Side-chain swaps in a minibinder against acid phosphatase

Target, acid phosphatase: MKLLFVCLGNICRSPAAEAVMKKVIQNHHLTEKYICDSAGTCSYHEGQQADSRMRKVGKSRGYQVDSISRPVVSSDFKNFDYIFAMDNDNYYELLDRCPEQYKQKIFKMVDFCTTIKTTEVPDPYYGGEKGFHRVIDILEDACENLIIKLEEGKLIN

Starting binder, 78 residues: DRARHRRKRAQLRDIIVVMRRMAADNPGDPDHDAVLRVLERAERAFRRYGDDIPADDLDAFLHQLFKHRASIRYRLHQ

In silico complex, binder last:
């Protein structure tokens, strides 16, 4: 099963989501069942590593934020089983570009949160270190519930 | 990396044109004034530095303008 995480630039939030979800999958002993990737709605960072601040904060929390930025491409909607938007703008952009037959694959990442109440995974780009930690806090909550829902076969919204 | 910087300068020039038109077409959008301020700063950076805009400034302008574009497009399709 192939999972795609999407934000604006694919240097902060979606690389972190990919790294967090990979760790959750590993902790549940499901590495042979799930493949994770990340992409951006824009292309201007294509070929670059994740933001150095996100890599540093991720490492301090036990994550390897290793992704290389790439844009979402039209084949992603067919090739991935589920696609997770970090914020409302990402979600709308994906729905606008997605063929009708695949729109049911698109979810908001925060809809899987159970303990943290938030409407988005906030963009940390202009914030201090706390913003990067906040992103990971949200993703840890969301990804733990996400793997449970995936294994139950009950992916709703 | 000089090629990456050149590509990003081209992308910034392109998004400036798009966002100036988008701001003019959407004077009531909540981002309108913020977009005009970013456009002014980006155009000033080109006047000051030409092709030598610091890479961090180039990345910040691109991030800001593409983020505003996404938000305005979202509101237009509500």

The site on the target comprised L8, a loop running from C42 to Q48, another loop bearing D123, Y125 and Y126, and an acidic helical patch made of N88, D89, Y92, E93 and D96. The starting binder laid its third helix across both loops and the patch, while its first helix reached target Y44 and Q48. All structures and outcomes here were computed, and none was checked by experiment.

1. The first variant swapped H to R at position 63, in the third helix, where the histidine hydrogen-bonded to target Y44 and D123 and lay against Y125 and Y126. The modelled interaction got far weaker. No reliable binding pose emerged, possibly because a long, flexible arginine could not fit where a compact ring had bridged two target loops.

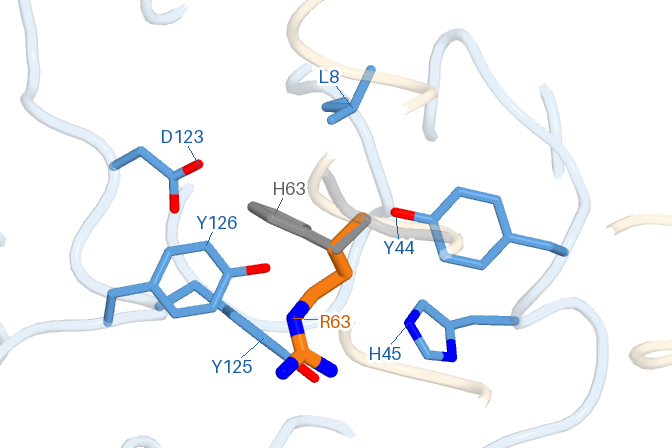
H to R at position 63, overlaid on the earlier pose, with the old side chain gray, the new one orange, and target L8, Y44, H45, D123, Y125 and Y126 blue. Throughout, dashed lines are the polar contacts of just the one model drawn; some don't hold up in repeat predictions, and the text doesn't count them.

2. Near the end of the third helix, Y to F at position 74 changed a ring that rested on target N88 and Y92. This variant underperformed in silico. Phenylalanine touched the same residues, so the contacts did not explain the loss, though a polar tip may suit this polar patch.

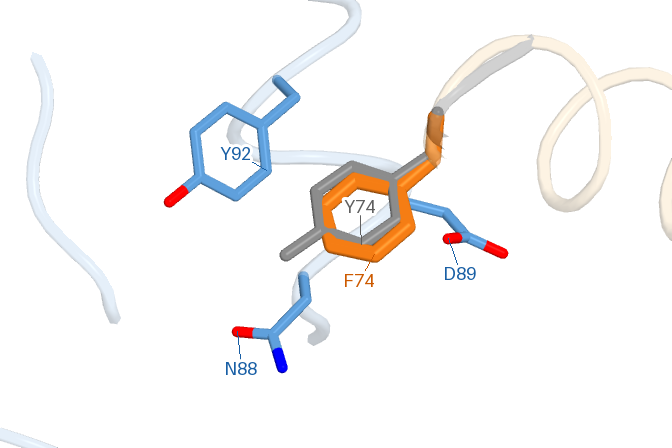
Y to F at position 74, beside target N88, D89 and Y92.

3. The swap of A to H at position 60 replaced a third-helix residue with a backbone hydrogen bond to target Y126. It was computed to be favorable and was carried forward. Histidine kept the bond and also leaned against Y126, probably covering aromatic surface that alanine was too small to reach.

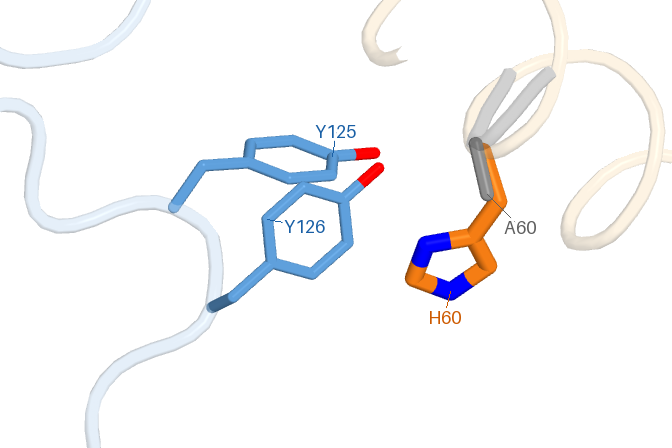
A to H at position 60, beside target Y125 and Y126.

4. This variant combined R to M at position 4, F to L at position 66 and Y to R at position 74. On the target, the old residues touched Q48, the C42/Y44 pair and the N88/Y92 pair, respectively. The modelled interface deteriorated sharply. Binder M4 only grazed Q48, L66 kept its predecessor's partners, and R74 added a salt bridge to target D89, while binder H63 lost its hydrogen bond to Y44. Poorer packing at position 4 or 66 may have outweighed the new bridge, but no swap was isolated.

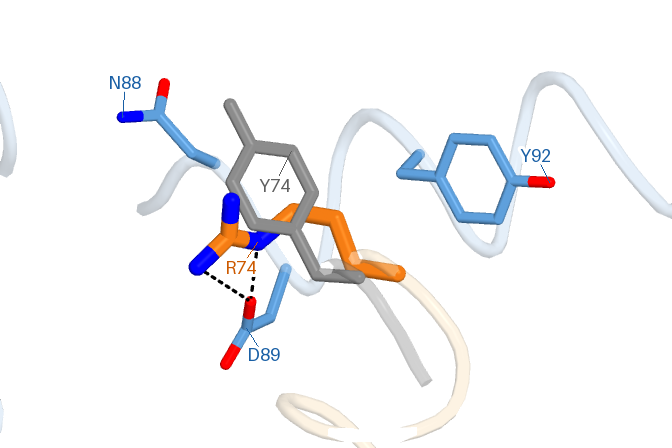
Y to R at position 74, with target N88, D89 and Y92.

5. Next came K to M at position 8, L to E at position 62 and F to Y at position 66. The lysine hydrogen-bonded to target Q48, the leucine touched Y44, and the phenylalanine touched C42 and Y44. The result was expected to be a much weaker binder and could not be placed with confidence. Losing the lysine's bond or putting a charge against the Y44 ring were plausible causes.

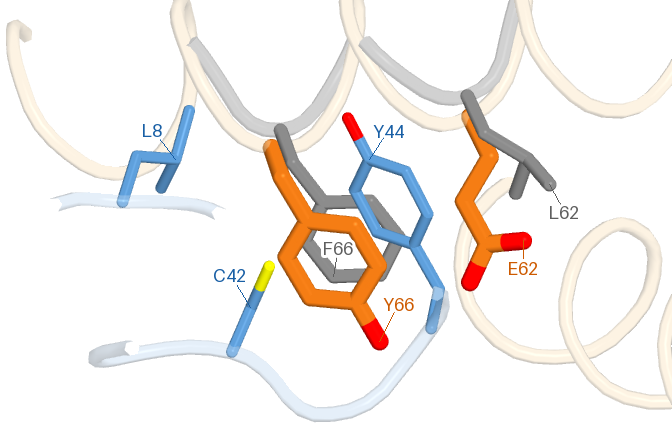
F to Y at position 66 and L to E at position 62, near target L8, C42 and Y44.

6. A to Y at position 70 altered a third-helix residue sitting against target D89. The swap was computed to be strongly unfavorable. The binder had no dependable pose, which suggested too little room there for an aromatic ring.

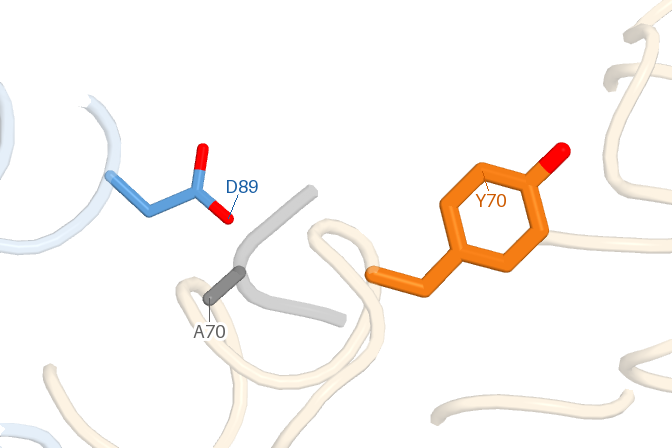
A to Y at position 70, overlaid on the earlier pose beside target D89.

7. R to K at position 20 was paired with H to R at position 77. The first-helix arginine had no lasting target contact, whereas the histidine touched and hydrogen-bonded to target Y92. The modelled interaction was essentially unchanged, and neither swap was kept. Binder R77 exchanged that hydrogen bond for salt bridges to target E93 and D96, perhaps an even trade because binder R73 already engaged both.

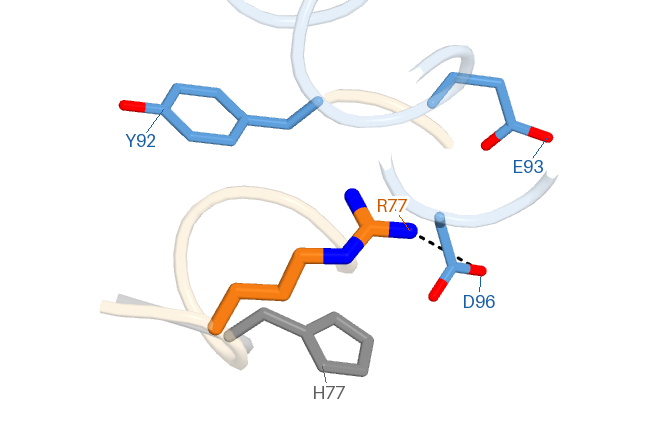
H to R at position 77, with target Y92, E93 and D96.

8. Three third-helix swaps went in together: H to S at position 63, K to Y at position 67 and Y to H at position 74. The histidine linked target Y44 to D123, Y125 and Y126, the lysine formed a salt bridge with D123, and the tyrosine touched N88 and Y92. In silico, the variant underperformed by a wide margin. No convincing pose was found, conceivably because two partners of target D123 disappeared at once.

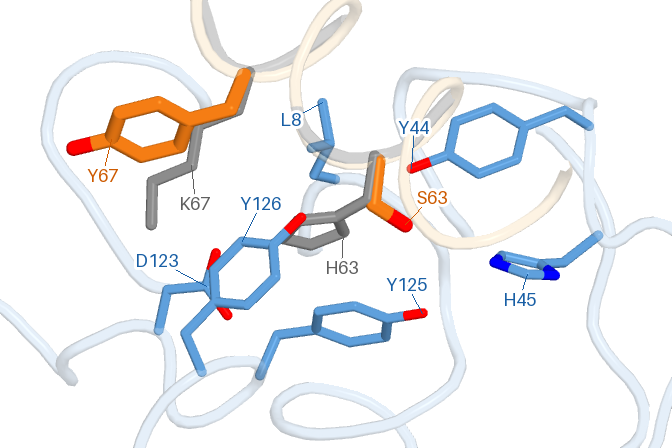
H to S at position 63 and K to Y at position 67, overlaid on the earlier pose near target Y44, D123, Y125 and Y126.

9. Another variant carried Q to E at position 64, F to Y at position 66 and Y to R at position 74. The outgoing residues met target Y126, C42/Y44 and N88/Y92, respectively. The modelled interface improved, making this the best design so far. Binder E64 gained a backbone hydrogen bond to Y126, Y66 kept the same partners, and R74 added a salt bridge to target D89, although binder H77 let go of Y92. The new polar contacts probably helped, but the same bridge had not rescued variant 4, so credit belonged to the combination.

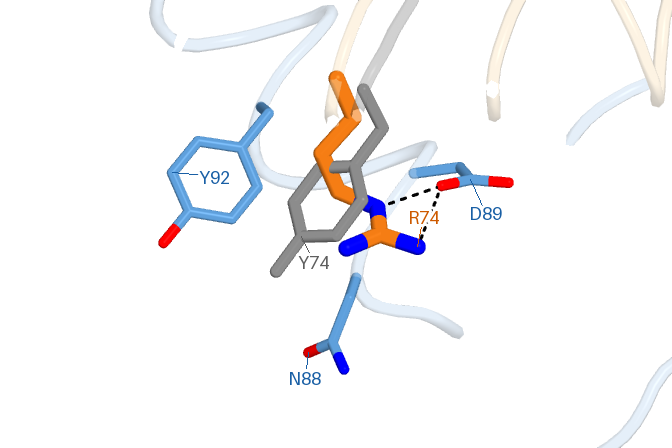
Y to R at position 74, next to target N88, D89 and Y92.

10. D to S at position 31 came with Y to F at position 66 and R to K at position 73. The second-helix aspartate had no persistent contact, the tyrosine lay on target C42 and Y44, and the arginine paired with E93 and D96. Predicted binding stayed about level, and the swaps were dropped. Binder F66 preserved the packing, while K73 bridged only to E93. Unless effects cancelled, neither the hydroxyl nor the D96 bridge seemed essential.

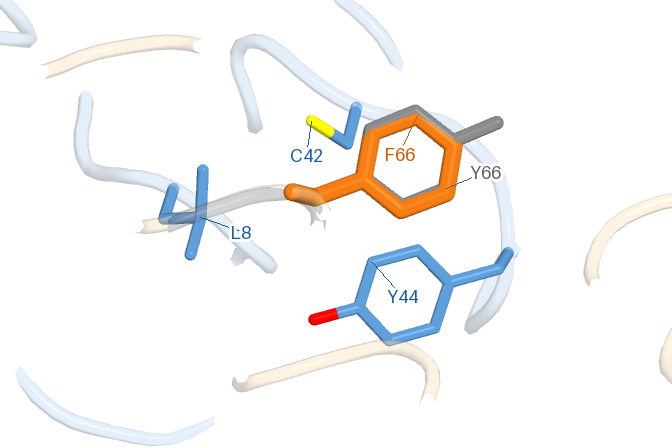
Y to F at position 66, with target L8, C42 and Y44.

11. In the first helix, H to N at position 5 replaced a residue with no stable hold on the target. The swap was computed to be roughly neutral and was not retained. Asparagine found no lasting partner either, which likely explained the result.

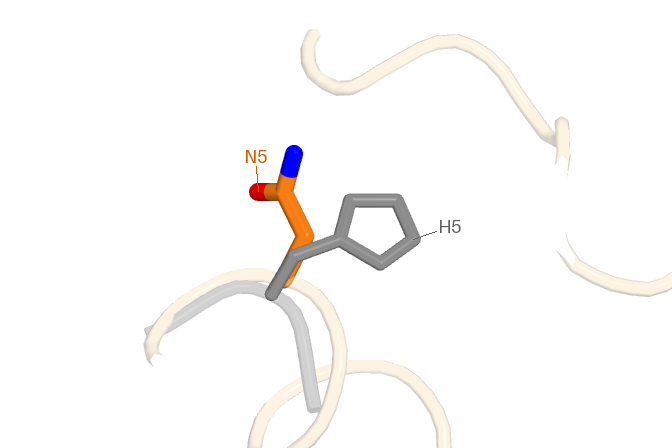
H to N at position 5, with no target residue near enough to draw.

12. Q to M at position 11 and L to A at position 62 changed residues that met target Y44 from the first and third helices. This variant outperformed the best design so far in silico and replaced it. Both new residues still touched Y44. Binder K8 now lay against that ring too, binder L58 gained a backbone hydrogen bond to it, and binder R7 bonded to the backbone of target E46, though binder H63 lost its bond to Y44. A greasier side chain beside a smaller one may have let the loop settle more snugly.

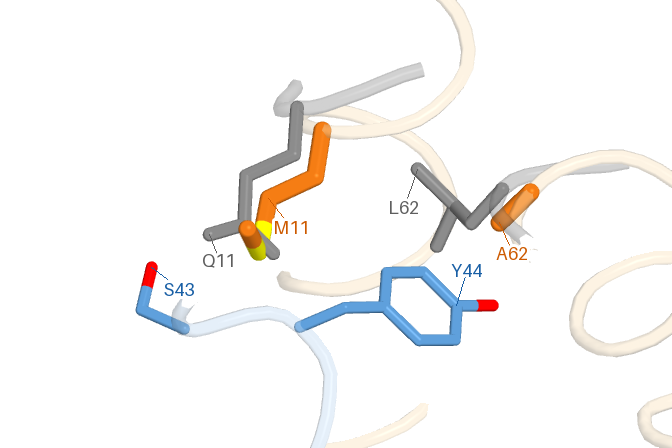
Q to M at position 11 and L to A at position 62, around target S43 and Y44.

13. K to I at position 8 exchanged the lysine that touched target Y44 and hydrogen-bonded to Q48. The modelled interaction became much weaker. Isoleucine still touched Y44 but could not bond to Q48, and binder L58 and D59 lost their hold on Y44. New contacts elsewhere with target L8, S43 and H45 did not compensate. Lysine's reach and polar tip probably helped position this loop.

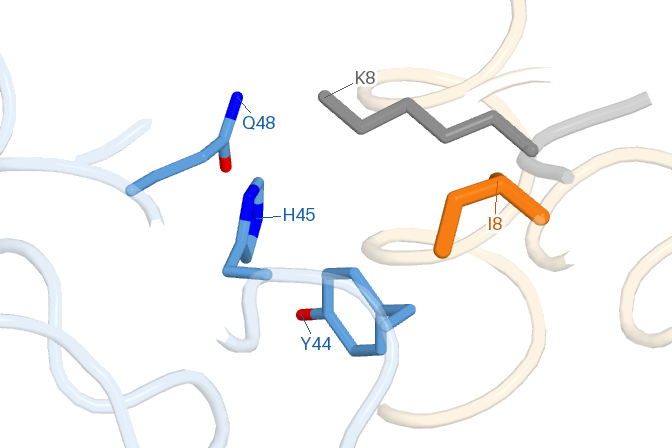
K to I at position 8, with target Y44, H45 and Q48.

14. L to V at position 58 accompanied Y to E at position 66. The leucine had a backbone hydrogen bond to target Y44, and the tyrosine by then contacted target L8, C42 and Y44. The pair was computed to be unfavorable. Binder V58 merely brushed Y44, E66 no longer lay against it, and binder R4 and R7 lost target Q48 and E46, respectively. A carboxylate was probably a poor substitute for a ring on this largely nonpolar surface, though valine may have contributed.

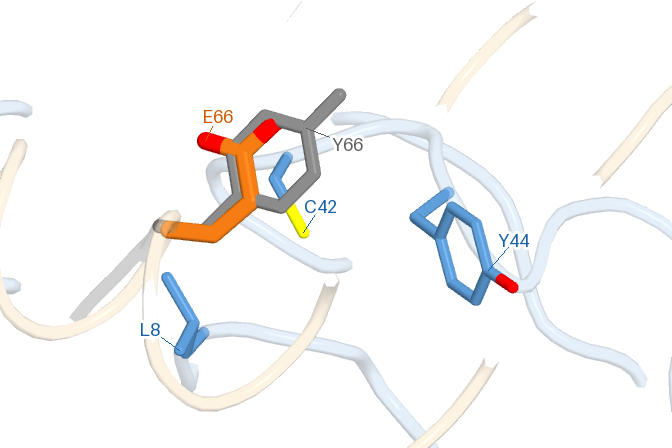
Y to E at position 66, beside target L8, C42 and Y44.

15. The swaps here were A to L at position 62, E to R at position 64 and K to Y at position 67. The alanine touched target Y44, the glutamate touched Y126 and shared a backbone hydrogen bond with it, and the lysine paired with D123. The variant was expected to be a weaker binder. Its L62 still met Y44, R64 touched Y126 without the bond, and Y67 traded the salt bridge for contact with target L8. Binder H60 and H63 gained hydrogen bonds, but the contacts acquired in variant 12 vanished. Renewed bulk at 62 and the missing charge pair could both have mattered.

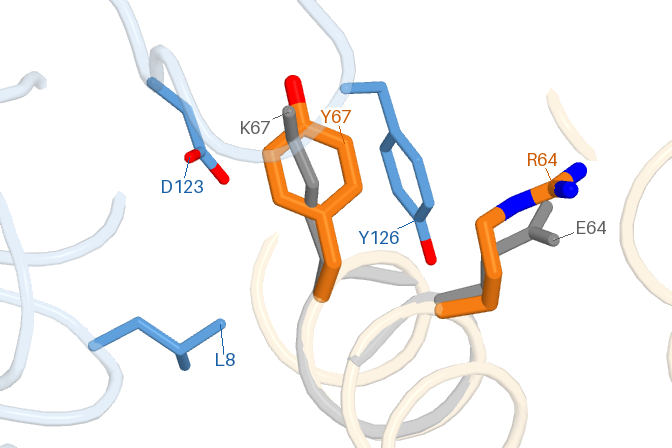
K to Y at position 67 and E to R at position 64, with target L8, D123 and Y126.

16. D to S at position 59 was combined with R to Y at position 74. The aspartate touched and hydrogen-bonded to target Y44, and the arginine lay across N88, D89 and Y92 with a salt bridge to D89. The modelled interface deteriorated greatly. Binder S59 only skimmed target Y44 and Y125, and Y74 kept the packing without the bridge. Binder R4, R7 and H60 also lost contacts, although S71 gained a backbone bond to D89. Removing polar anchors at both ends of the site may have loosened the whole fit.

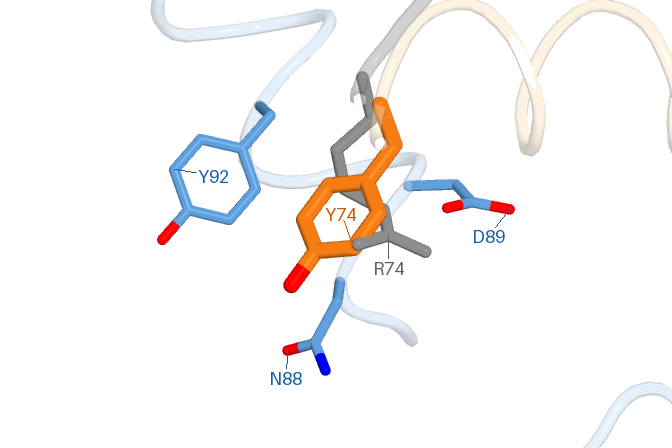
R to Y at position 74, with target N88, D89 and Y92.

The best design overall was variant 12, which included the swaps from variants 3 and 9 and was predicted to bind far more strongly than the start.

Final sequence: DRARHRRKRAMLRDIIVVMRRMAADNPGDPDHDAVLRVLERAERAFRRYGDDIPADDLDHFAHELYKHRASIRRRLHQ

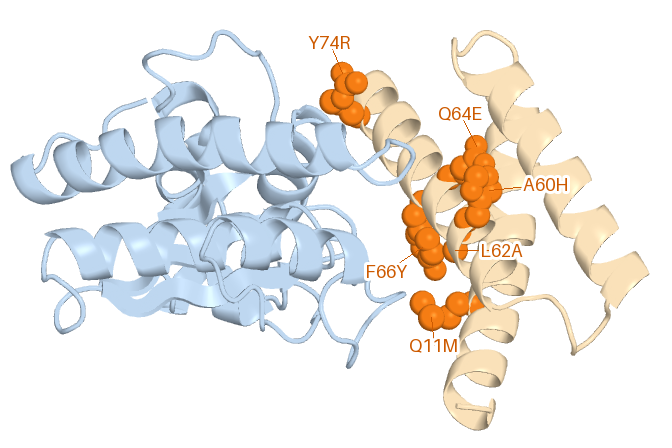
The final complex, with the target pale blue, the binder pale orange and side chains that differ from the start as orange spheres.

The predictions favored a binder that surrounded target Y44, using M11 together with a small A62, a hydrogen-bonding D59, and an aromatic Y or F at 66. They also favored a long, polar K8 reaching target Q48. Against the target's D123 to Y126 loop, the preferred binder residues were histidines at 60 and 63 and a positive K67, accompanied by E64. The acidic patch was best matched by a small residue at binder position 70 and positive side chains at 73 and 74, though support for those charges came only from combined swaps. The clearest things to avoid in the binder were arginine at 63, tyrosine at 70, isoleucine at 8 and, less severely, phenylalanine at 74. Combined swaps also argued against glutamate at 62 or 66 and against giving up the salt bridges to target D89 and D123.